The target is a DUF2383 domain-containing protein from Cytophagales, possibly just one domain of it.

Target sequence: MTHSREISHLNTLVSLHYDRIACYAQATDLLTPVAKGLDAAPFFAQLAQGCLHAVRELTAEIKRLGGVPAAAQTLGGKTLLLWMEVQTAVSGNALQTIMGSCLRMNRMAVRGYERAMGSQAAFSDTVRQQLLDQKIGLEATSTLIQTYKDLQRSYLVSEQV

Starting minibinder: SLVRRLRRRLSTADTYLALYFIAREAAEIVANDDDDDDDNEALLEDVEEHIPKIYRKYERAARRERRRRRR

Here is the predicted structure of the unmutated complex.
């Protein structure tokens, strides 16, 4: 029995998490010179670990179905990372630009989950629950990113006064 | 990062010109993406809004460099 539809959706999700990992690494590099109070590196490293956990779960299912796990980012993710770096270089508000790009990358991943779960792919109930839990984790991560942005903005305003 | 590599190799004006062409390429990639959703449309609008701003930064930097060469 072929599982090509399932493998294709799961591999897209793997690639979207690779996009998120690359985004967090780039965000760390770009934000470190301006971040206050809360170090960017440990914050984004924690988020990348969540991505790696999801990739391990997705990879295990892809292999179980006889597929080959993806190792590359999506074209859209690579393009967004390129734009993020350009926009940060020319913008007067690096914090907003960097955090906004991470939030956009997360929304792309959430939409990937919605497409996979709404598709005609024949995922088992166990896999469907796994995808739902991963999507909930993505949504929680977006909240953490927004909170980090708000705390950093608060530190910047307080130092101006 | 790409911007650090450009700044190491190029003048400030040439760096902004390179970023301008990169932004135009990014806009084309997003505009041609078959996955046409609200996030892609918003990204395209954002990129397209910034393209003329980057070009103005190039123009200002190029004018500064012409003045320095005349000294």
């Amino acid at each position: 029995m072929t599982h090509s539809r399932e493998i294709s959706h799961l591999n897209t999700l793997v690639s979207l998490h690779y996009d998120r990992i690359a985004c967090y690494a780039q965000a760390t590099d770009l934000l470190t010179p301006v971040a206050k109070g809360l170090d960017a590196a440990p914050f984004f490293a924690q988020l990348a670990q969540g991505c790696l956990h999801a990739v391990r779960e997705l990879t295990a299912e892809i292999k179980r179905l006889g597929g080959v796990p993806a190792a590359a980012q999506t074209l859209g993710g690579k393009t967004l990372l390129l734009w993020m770096e350009v926009q940060t270089a020319v913008s007067g508000n690096a914090l907003q630009t960097i955090m906004g790009s991470c939030l956009r990358m997360n929304r792309m991943a959430v939409r990937g989950y919605e497409r996979a779960m709404g598709s005609q792919a024949a995922f088992s109930d166990t896999v469907r629950q796994q995808l739902l839990d991963q999507k909930i984790g993505l949504e929680a991560t977006s909240t953490l990113i927004q909170t980090y942005k708000d705390l950093q903005r608060s530190y910047l305003v307080s130092e101006q006064v | 990062s790409l911007v650090r590599r450009l700044r190491r190799r190029l003048s400030t004006a040439d760096t902004y010109l390179a970023l301008y062409f990169i932004a135009r390429e990014a806009a084309e990639i997003v505009a041609n993406d078959d996955d046409d959703d609200d996030d892609n449309e918003a990204l395209l609008e954002d990129v397209e809004e910034h393209i003329p701003k980057i070009y103005r930064k190039y123009e200002r930097a190029a004018r500064r460099e012409r003045r320095r060469r005349r000294r």

All structures and changes in binding here are computed predictions, not measurements.

Q: Is binding predicted to be tighter or looser after the binder edits A23→V + D46→I + V47→W?

A: Much looser, and the binder cannot be placed reliably. A23 and V47 rested against target W83, while D46 hydrogen-bonded to target W83 and Q87 and formed a salt bridge with target R104. Isoleucine cannot make those bonds, and the other two edits may crowd the tryptophan. The starting design stays.

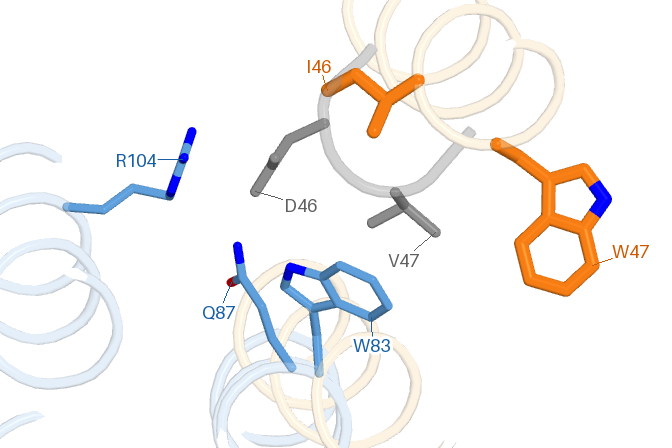
V47→W and D46→I overlaid on the earlier pose near target W83, Q87 and R104, with old side chains gray, new ones orange and target residues blue. Each close-up shows one of several predicted models, with close polar atoms joined by dashes; the text goes by what most predictions agree on, which may be fewer bonds.

Q: L19→Y + A26→L + V47→I: keep or toss, going by predicted binding?

A: Keep all three; predicted binding improves. On helix 2, Y19 reaches target A89 and V90 as well as V86. L26 covers target T79, L82 and W83, where alanine only grazed T79. I47 stays on target W83, though A23 loses it and I29 leaves target T79. Fuller hydrophobic packing probably helps, but no edit can be credited alone.

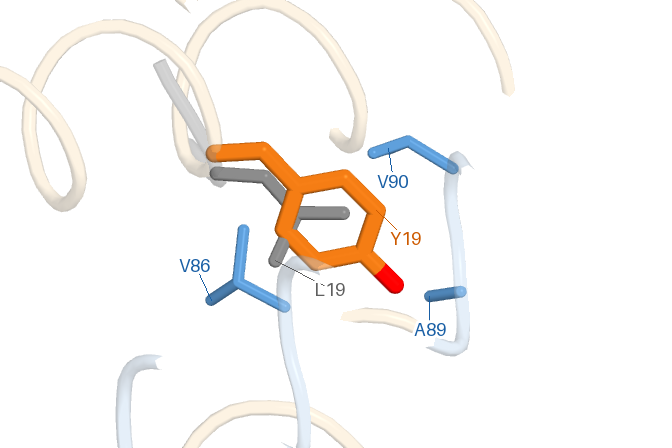
L19→Y beside target V86, A89 and V90.

Q: Does R4→E + V30→M + I47→V weaken predicted binding?

A: Yes, greatly, so the best design so far stands. E4 loses arginine's faint contact with target E85, and their like charges may repel. M30 settles against target T79, and V47 still meets target W83. These contacts hardly explain so large a drop.

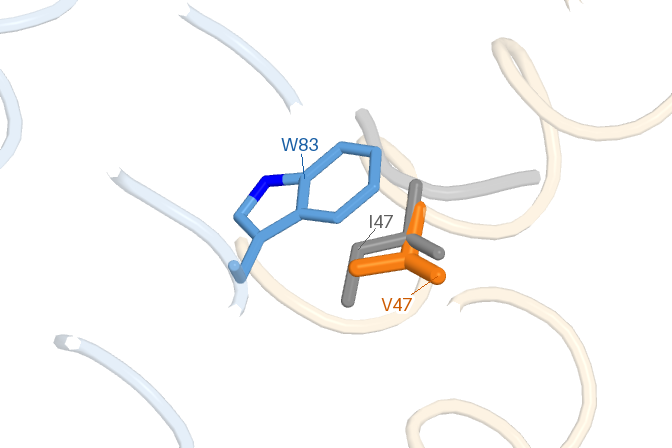
I47→V beside target W83.

Q: Should we expect tighter or looser binding after L2→F + I54→V + K57→H?

A: Far looser, and the edits are dropped. F2 loses leucine's light touch on target E85. On helix 3, V54 and H57 still meet target V90, but the binder's Y19 no longer does. Packing around that valine may have suffered.

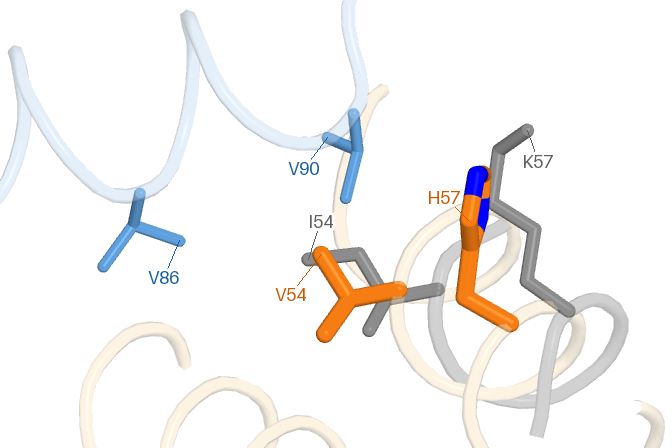
I54→V and K57→H near target V86 and V90.

Q: D38→E + A42→D + D46→N: does the binding prediction say keep or toss?

A: Keep; predicted binding improves. D42 forms a salt bridge with target R104, which alanine only brushed. N46 gives up its own bridge to that arginine and its bond to target Q87, but still hydrogen-bonds to target W83. Position 38 makes no lasting contact either way, and L43 leaves target W83. The acid may be better placed a turn earlier on helix 3, though the edits are not tested separately.

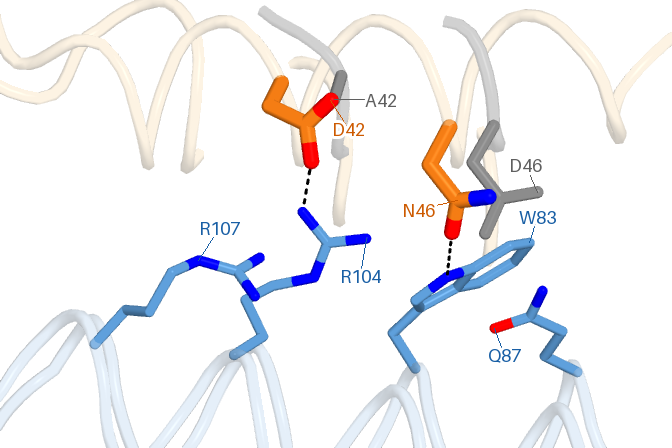
D46→N and A42→D near target W83, Q87, R104 and R107.

Q: Is H50→E expected to weaken binding?

A: No, binding looks unaffected, and H50 stays. Histidine lies against target W83 and Q87 and hydrogen-bonds to the latter, while glutamate keeps only the tryptophan contact. The link to the glutamine seems dispensable.

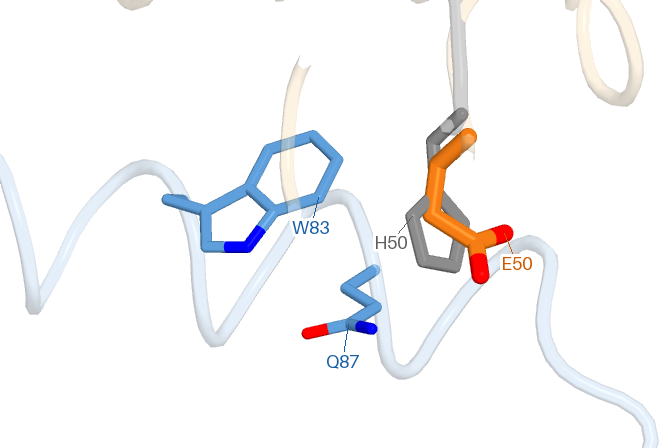
H50→E beside target W83 and Q87.

Q: Tighter or looser predicted binding after K57→V?

A: Neither, really, so K57 remains. Lysine's long side chain reaches target V90, whereas valine makes no lasting contact. That contact apparently adds little.

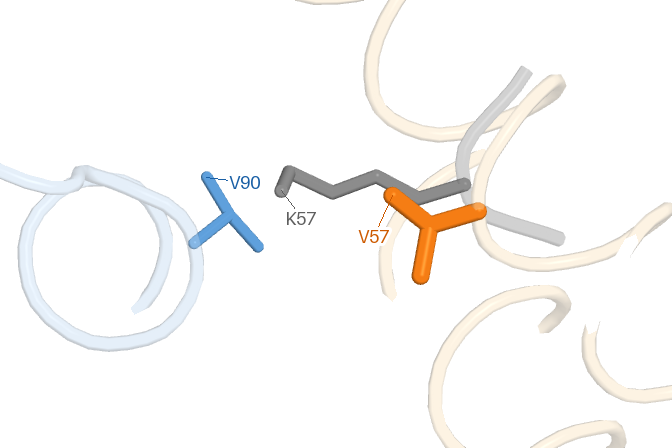
K57→V near target V90.

Q: Y19→F: keep or toss, on predicted binding?

A: Keep; binding is predicted to improve. The ring still covers target V86, A89 and V90, and the binder's R7 gains a hydrogen bond to the backbone of target A89. Only a hydroxyl is removed, suggesting that this nonpolar patch prefers a ring without a polar tip.

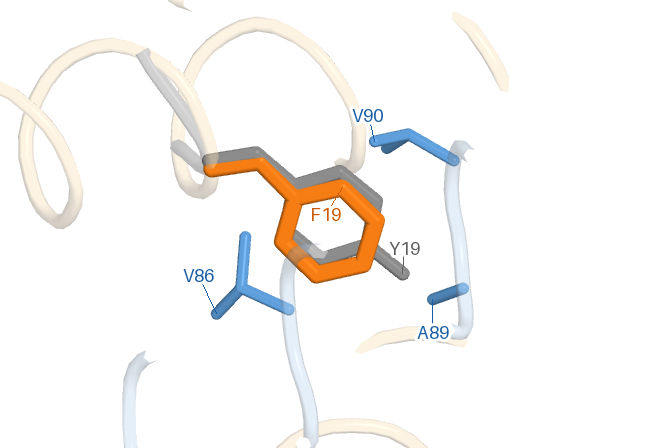
Y19→F against target V86, A89 and V90.

Q: Does I47→S weaken modelled binding?

A: Yes, severely, leaving no dependable binding pose, so I47 stays. Isoleucine presses against target W83, as valine did. Small, polar serine probably leaves that ring poorly covered, and this one edit is enough to unsettle the whole predicted interface.

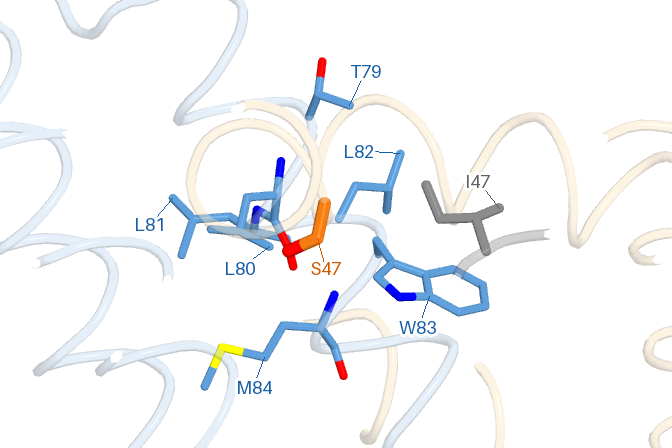
I47→S overlaid on the earlier pose near target T79 through M84.

Q: Is binding computed to be tighter or looser after S1→T + V3→I + I29→N?

A: Much looser, and none is kept. T1 loses serine's hydrogen bond to target E85. I3 preserves valine's backbone bond to that glutamate and its packing on target E85 and A89. Polar N29 gives up the hydrophobic contact with target L75. Either loss could matter.

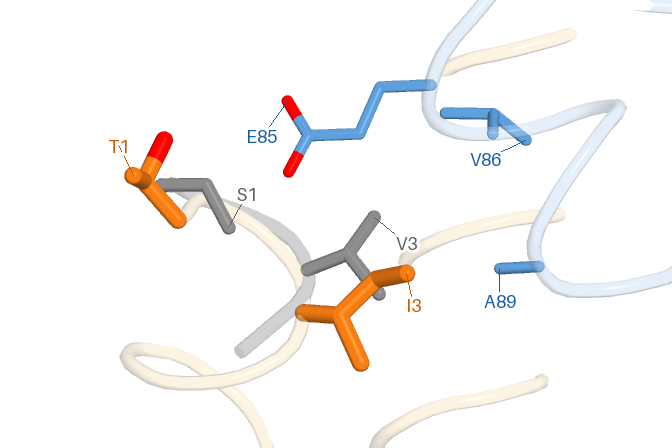
V3→I and S1→T near target E85, V86 and A89.

Q: L2→H + Y16→F + N46→W: keep or toss, by expected binding?

A: Toss; predicted binding falls sharply, with no trustworthy pose. L2 bonded through its backbone to target E85, Y16 leaned on target V90, and N46 hydrogen-bonded to target W83. A bulky tryptophan may not fit in asparagine's place, but the blame cannot be assigned.

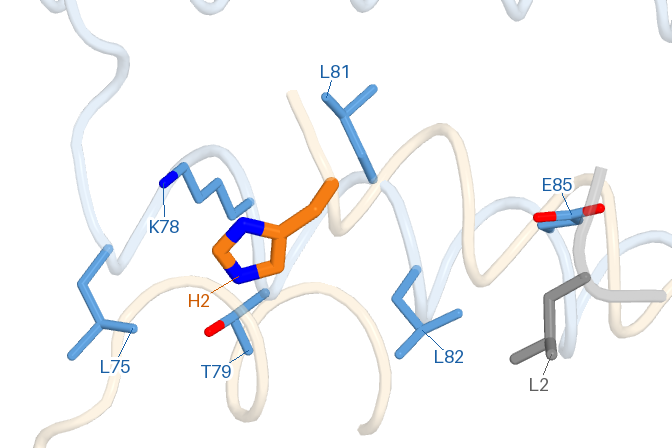
L2→H overlaid on the earlier pose near target L75, K78, T79, L81, L82 and E85.

Q: Is H50→E + R56→A + K57→L predicted to weaken binding?

A: No, it looks about the same, and the best design so far is retained. E50 again holds target W83 and loses target Q87. Position 56 has no lasting contact before or after, and L57 takes over lysine's contact with target V90. This stretch of helix 3 appears tolerant.

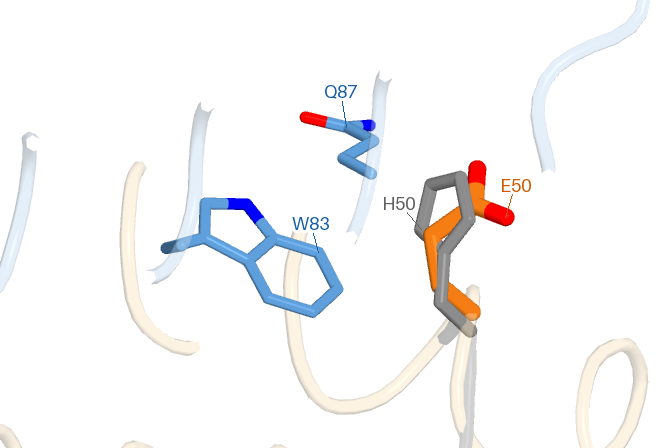
H50→E next to target W83 and Q87.

Q: Does the prediction show tighter or looser binding after L2→R + V30→A + H50→E?

A: Far looser, with the binder's position uncertain, so the edits are discarded. H50→E was harmless alone, which points toward the other two. L2 made a backbone bond to target E85, and V30 only skimmed target T79. Their side chains may support the binder's shape in ways these contacts do not show.

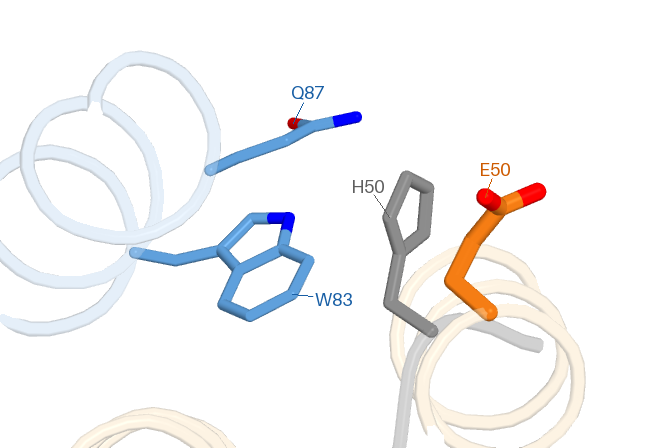
H50→E overlaid on the earlier pose near target W83 and Q87.

Q: Y16→R: keep or toss, as far as predicted binding goes?

A: Toss; predicted binding worsens greatly, and no reliable pose emerges. Tyrosine's ring on helix 2 lies against target V90. A flexible, charged arginine is probably a poor substitute against that hydrophobic side chain.

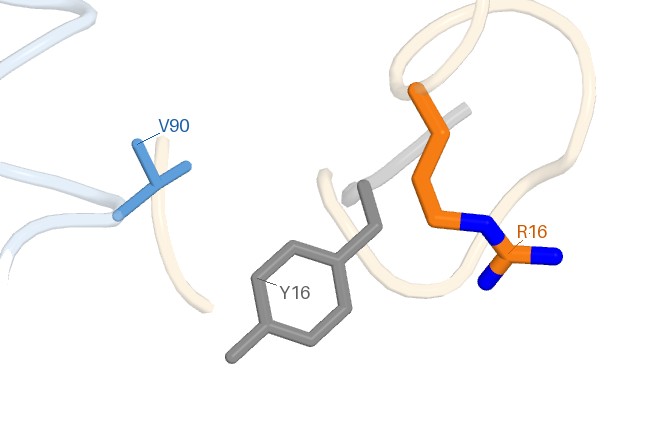
Y16→R near target V90.

Q: Does S1→G + A23→D + I54→H weaken computed binding?

A: Yes, drastically, and the binder has no convincing placement, so none is adopted. Glycine lacks the hydroxyl that serine offered target E85. A23 sat against target W83, and I54 against target W83 and V90. Putting a charge and a polar ring into that hydrophobic core is plausibly costly.

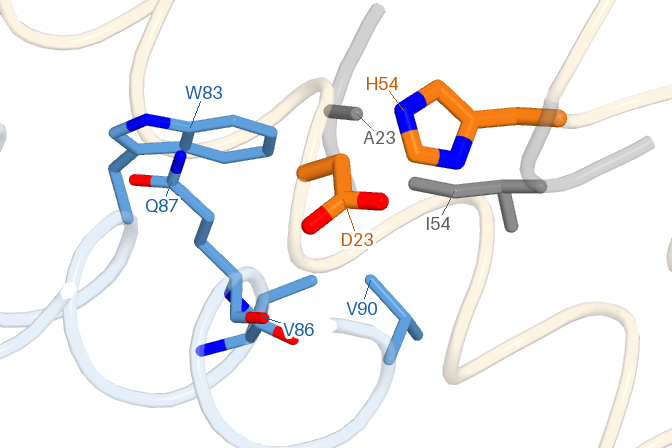
I54→H and A23→D overlaid on the earlier pose near target W83, V86, Q87 and V90.

Q: Tighter or looser modelled binding after F19→L + F21→I + L26→I?

A: Neither, really, and the best design so far stays. L19 keeps target V86 but loses A89 and V90, while I26 keeps target L82 and W83 but loses T79. Position 21 has no lasting contact in either form. A23 and I54 also leave target W83, and I29 leaves target L75. The contacts do not explain the unchanged result, though all three positions remain hydrophobic.

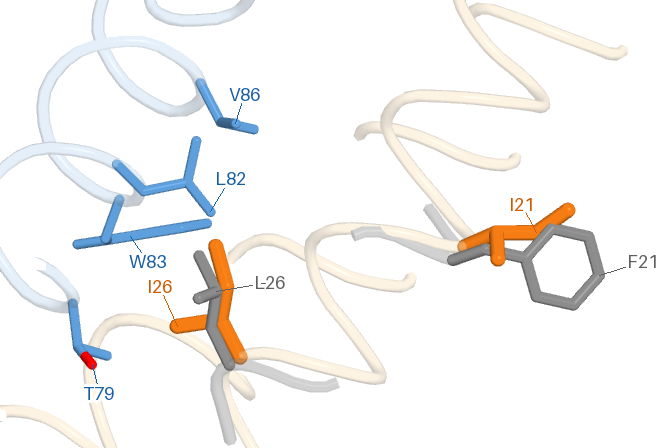
L26→I and F21→I near target T79, L82, W83 and V86.

Q: L2→K: keep or toss, judging by predicted binding?

A: Toss; predicted binding worsens. Lysine might seem a natural partner for target E85, yet it only grazes that residue and target L82. Leucine's backbone bond to the glutamate disappears, as does A23's contact with target W83. Leucine may help hold the start of helix 1 in place.

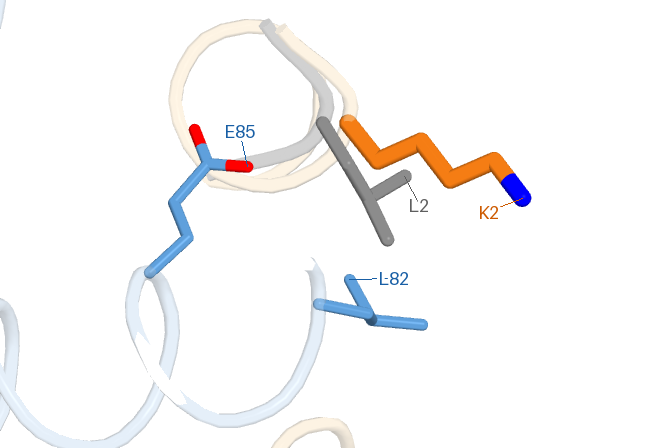
L2→K near target L82 and E85.

Q: Should L2→H + R4→H + F19→K be expected to weaken binding?

A: Yes, by a lot, so they are set aside. Neither histidine holds on to target E85, and S1 and V3 lose it too. K19 meets target V86 and A89 but not V90, bringing a charge to a nonpolar patch. L43 regains target W83, apparently too little to offset these changes.

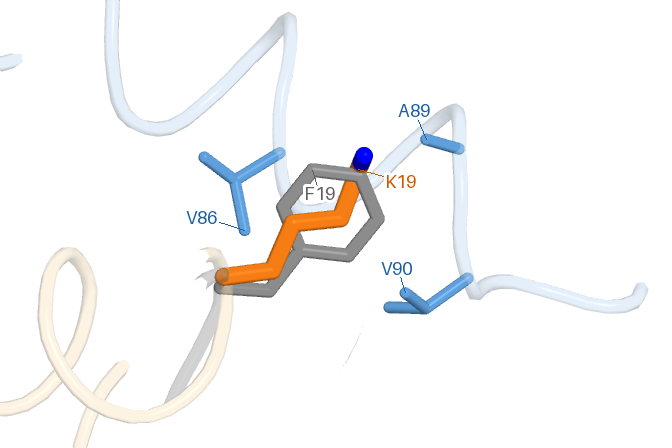
F19→K beside target V86, A89 and V90.

Q: Is predicted binding tighter or looser after A23→S + I29→V + D42→N?

A: Much looser, with no credible pose, and the edits are rejected. Serine adds polarity where A23 met target W83, valine shortens the side chain that reached target L75, and asparagine removes the charge that paired with target R104. Any of these could contribute.

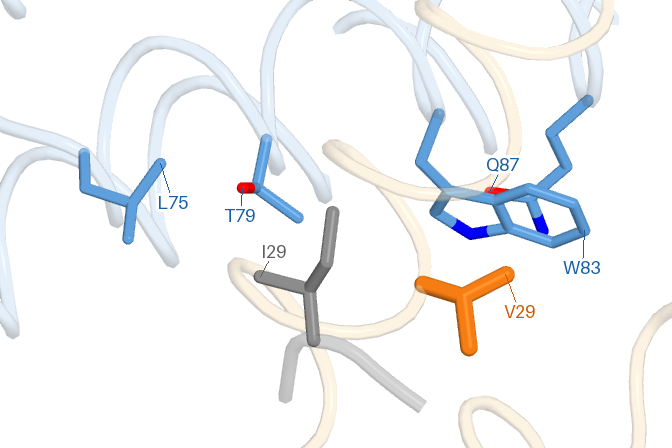
I29→V overlaid on the earlier pose near target L75, T79, W83 and Q87.

The best design overall carries L19→F + A26→L + D38→E + A42→D + D46→N + V47→I. It is predicted to bind far better than the starting design, with a confidently modelled interface.

Final sequence: SLVRRLRRRLSTADTYLAFYFIARELAEIVANDDDDDEDNEDLLENIEEHIPKIYRKYERAARRERRRRRR

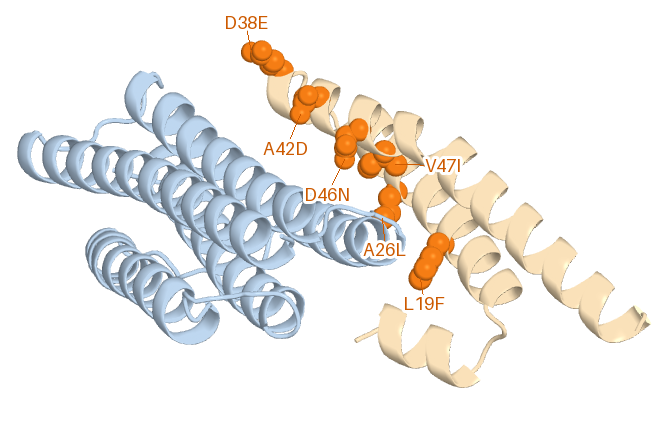
The final complex, with the target pale blue, the binder pale orange and side chains that differ from the start as orange spheres.

The predictions favor hydrophobic cover along the target's helical face from L75 to V90, centered on W83. Around that tryptophan, they favor binder I47, L26, I54 and a small A23. Against target V86, A89 and V90, they favor binder Y16 and F19, with phenylalanine preferred to tyrosine at 19, although leucine there is tolerated in one combination. The clearest things to avoid are serine at 47 and arginine at 16.

At the edges, the favored design offers target E85 hydrogen bonds from binder S1 and the backbones of L2 and V3. Leucine is worth keeping at 2, since every variant replacing it fares worse, although only lysine is tried alone. Binder D39 and D42 supply acids for target R107, R111 and R104, and N46 bonds to target W83, but the evidence for 42 and 46 comes from combined edits, and 39 is never varied. Binder positions 50 and 57 appear to leave room for change.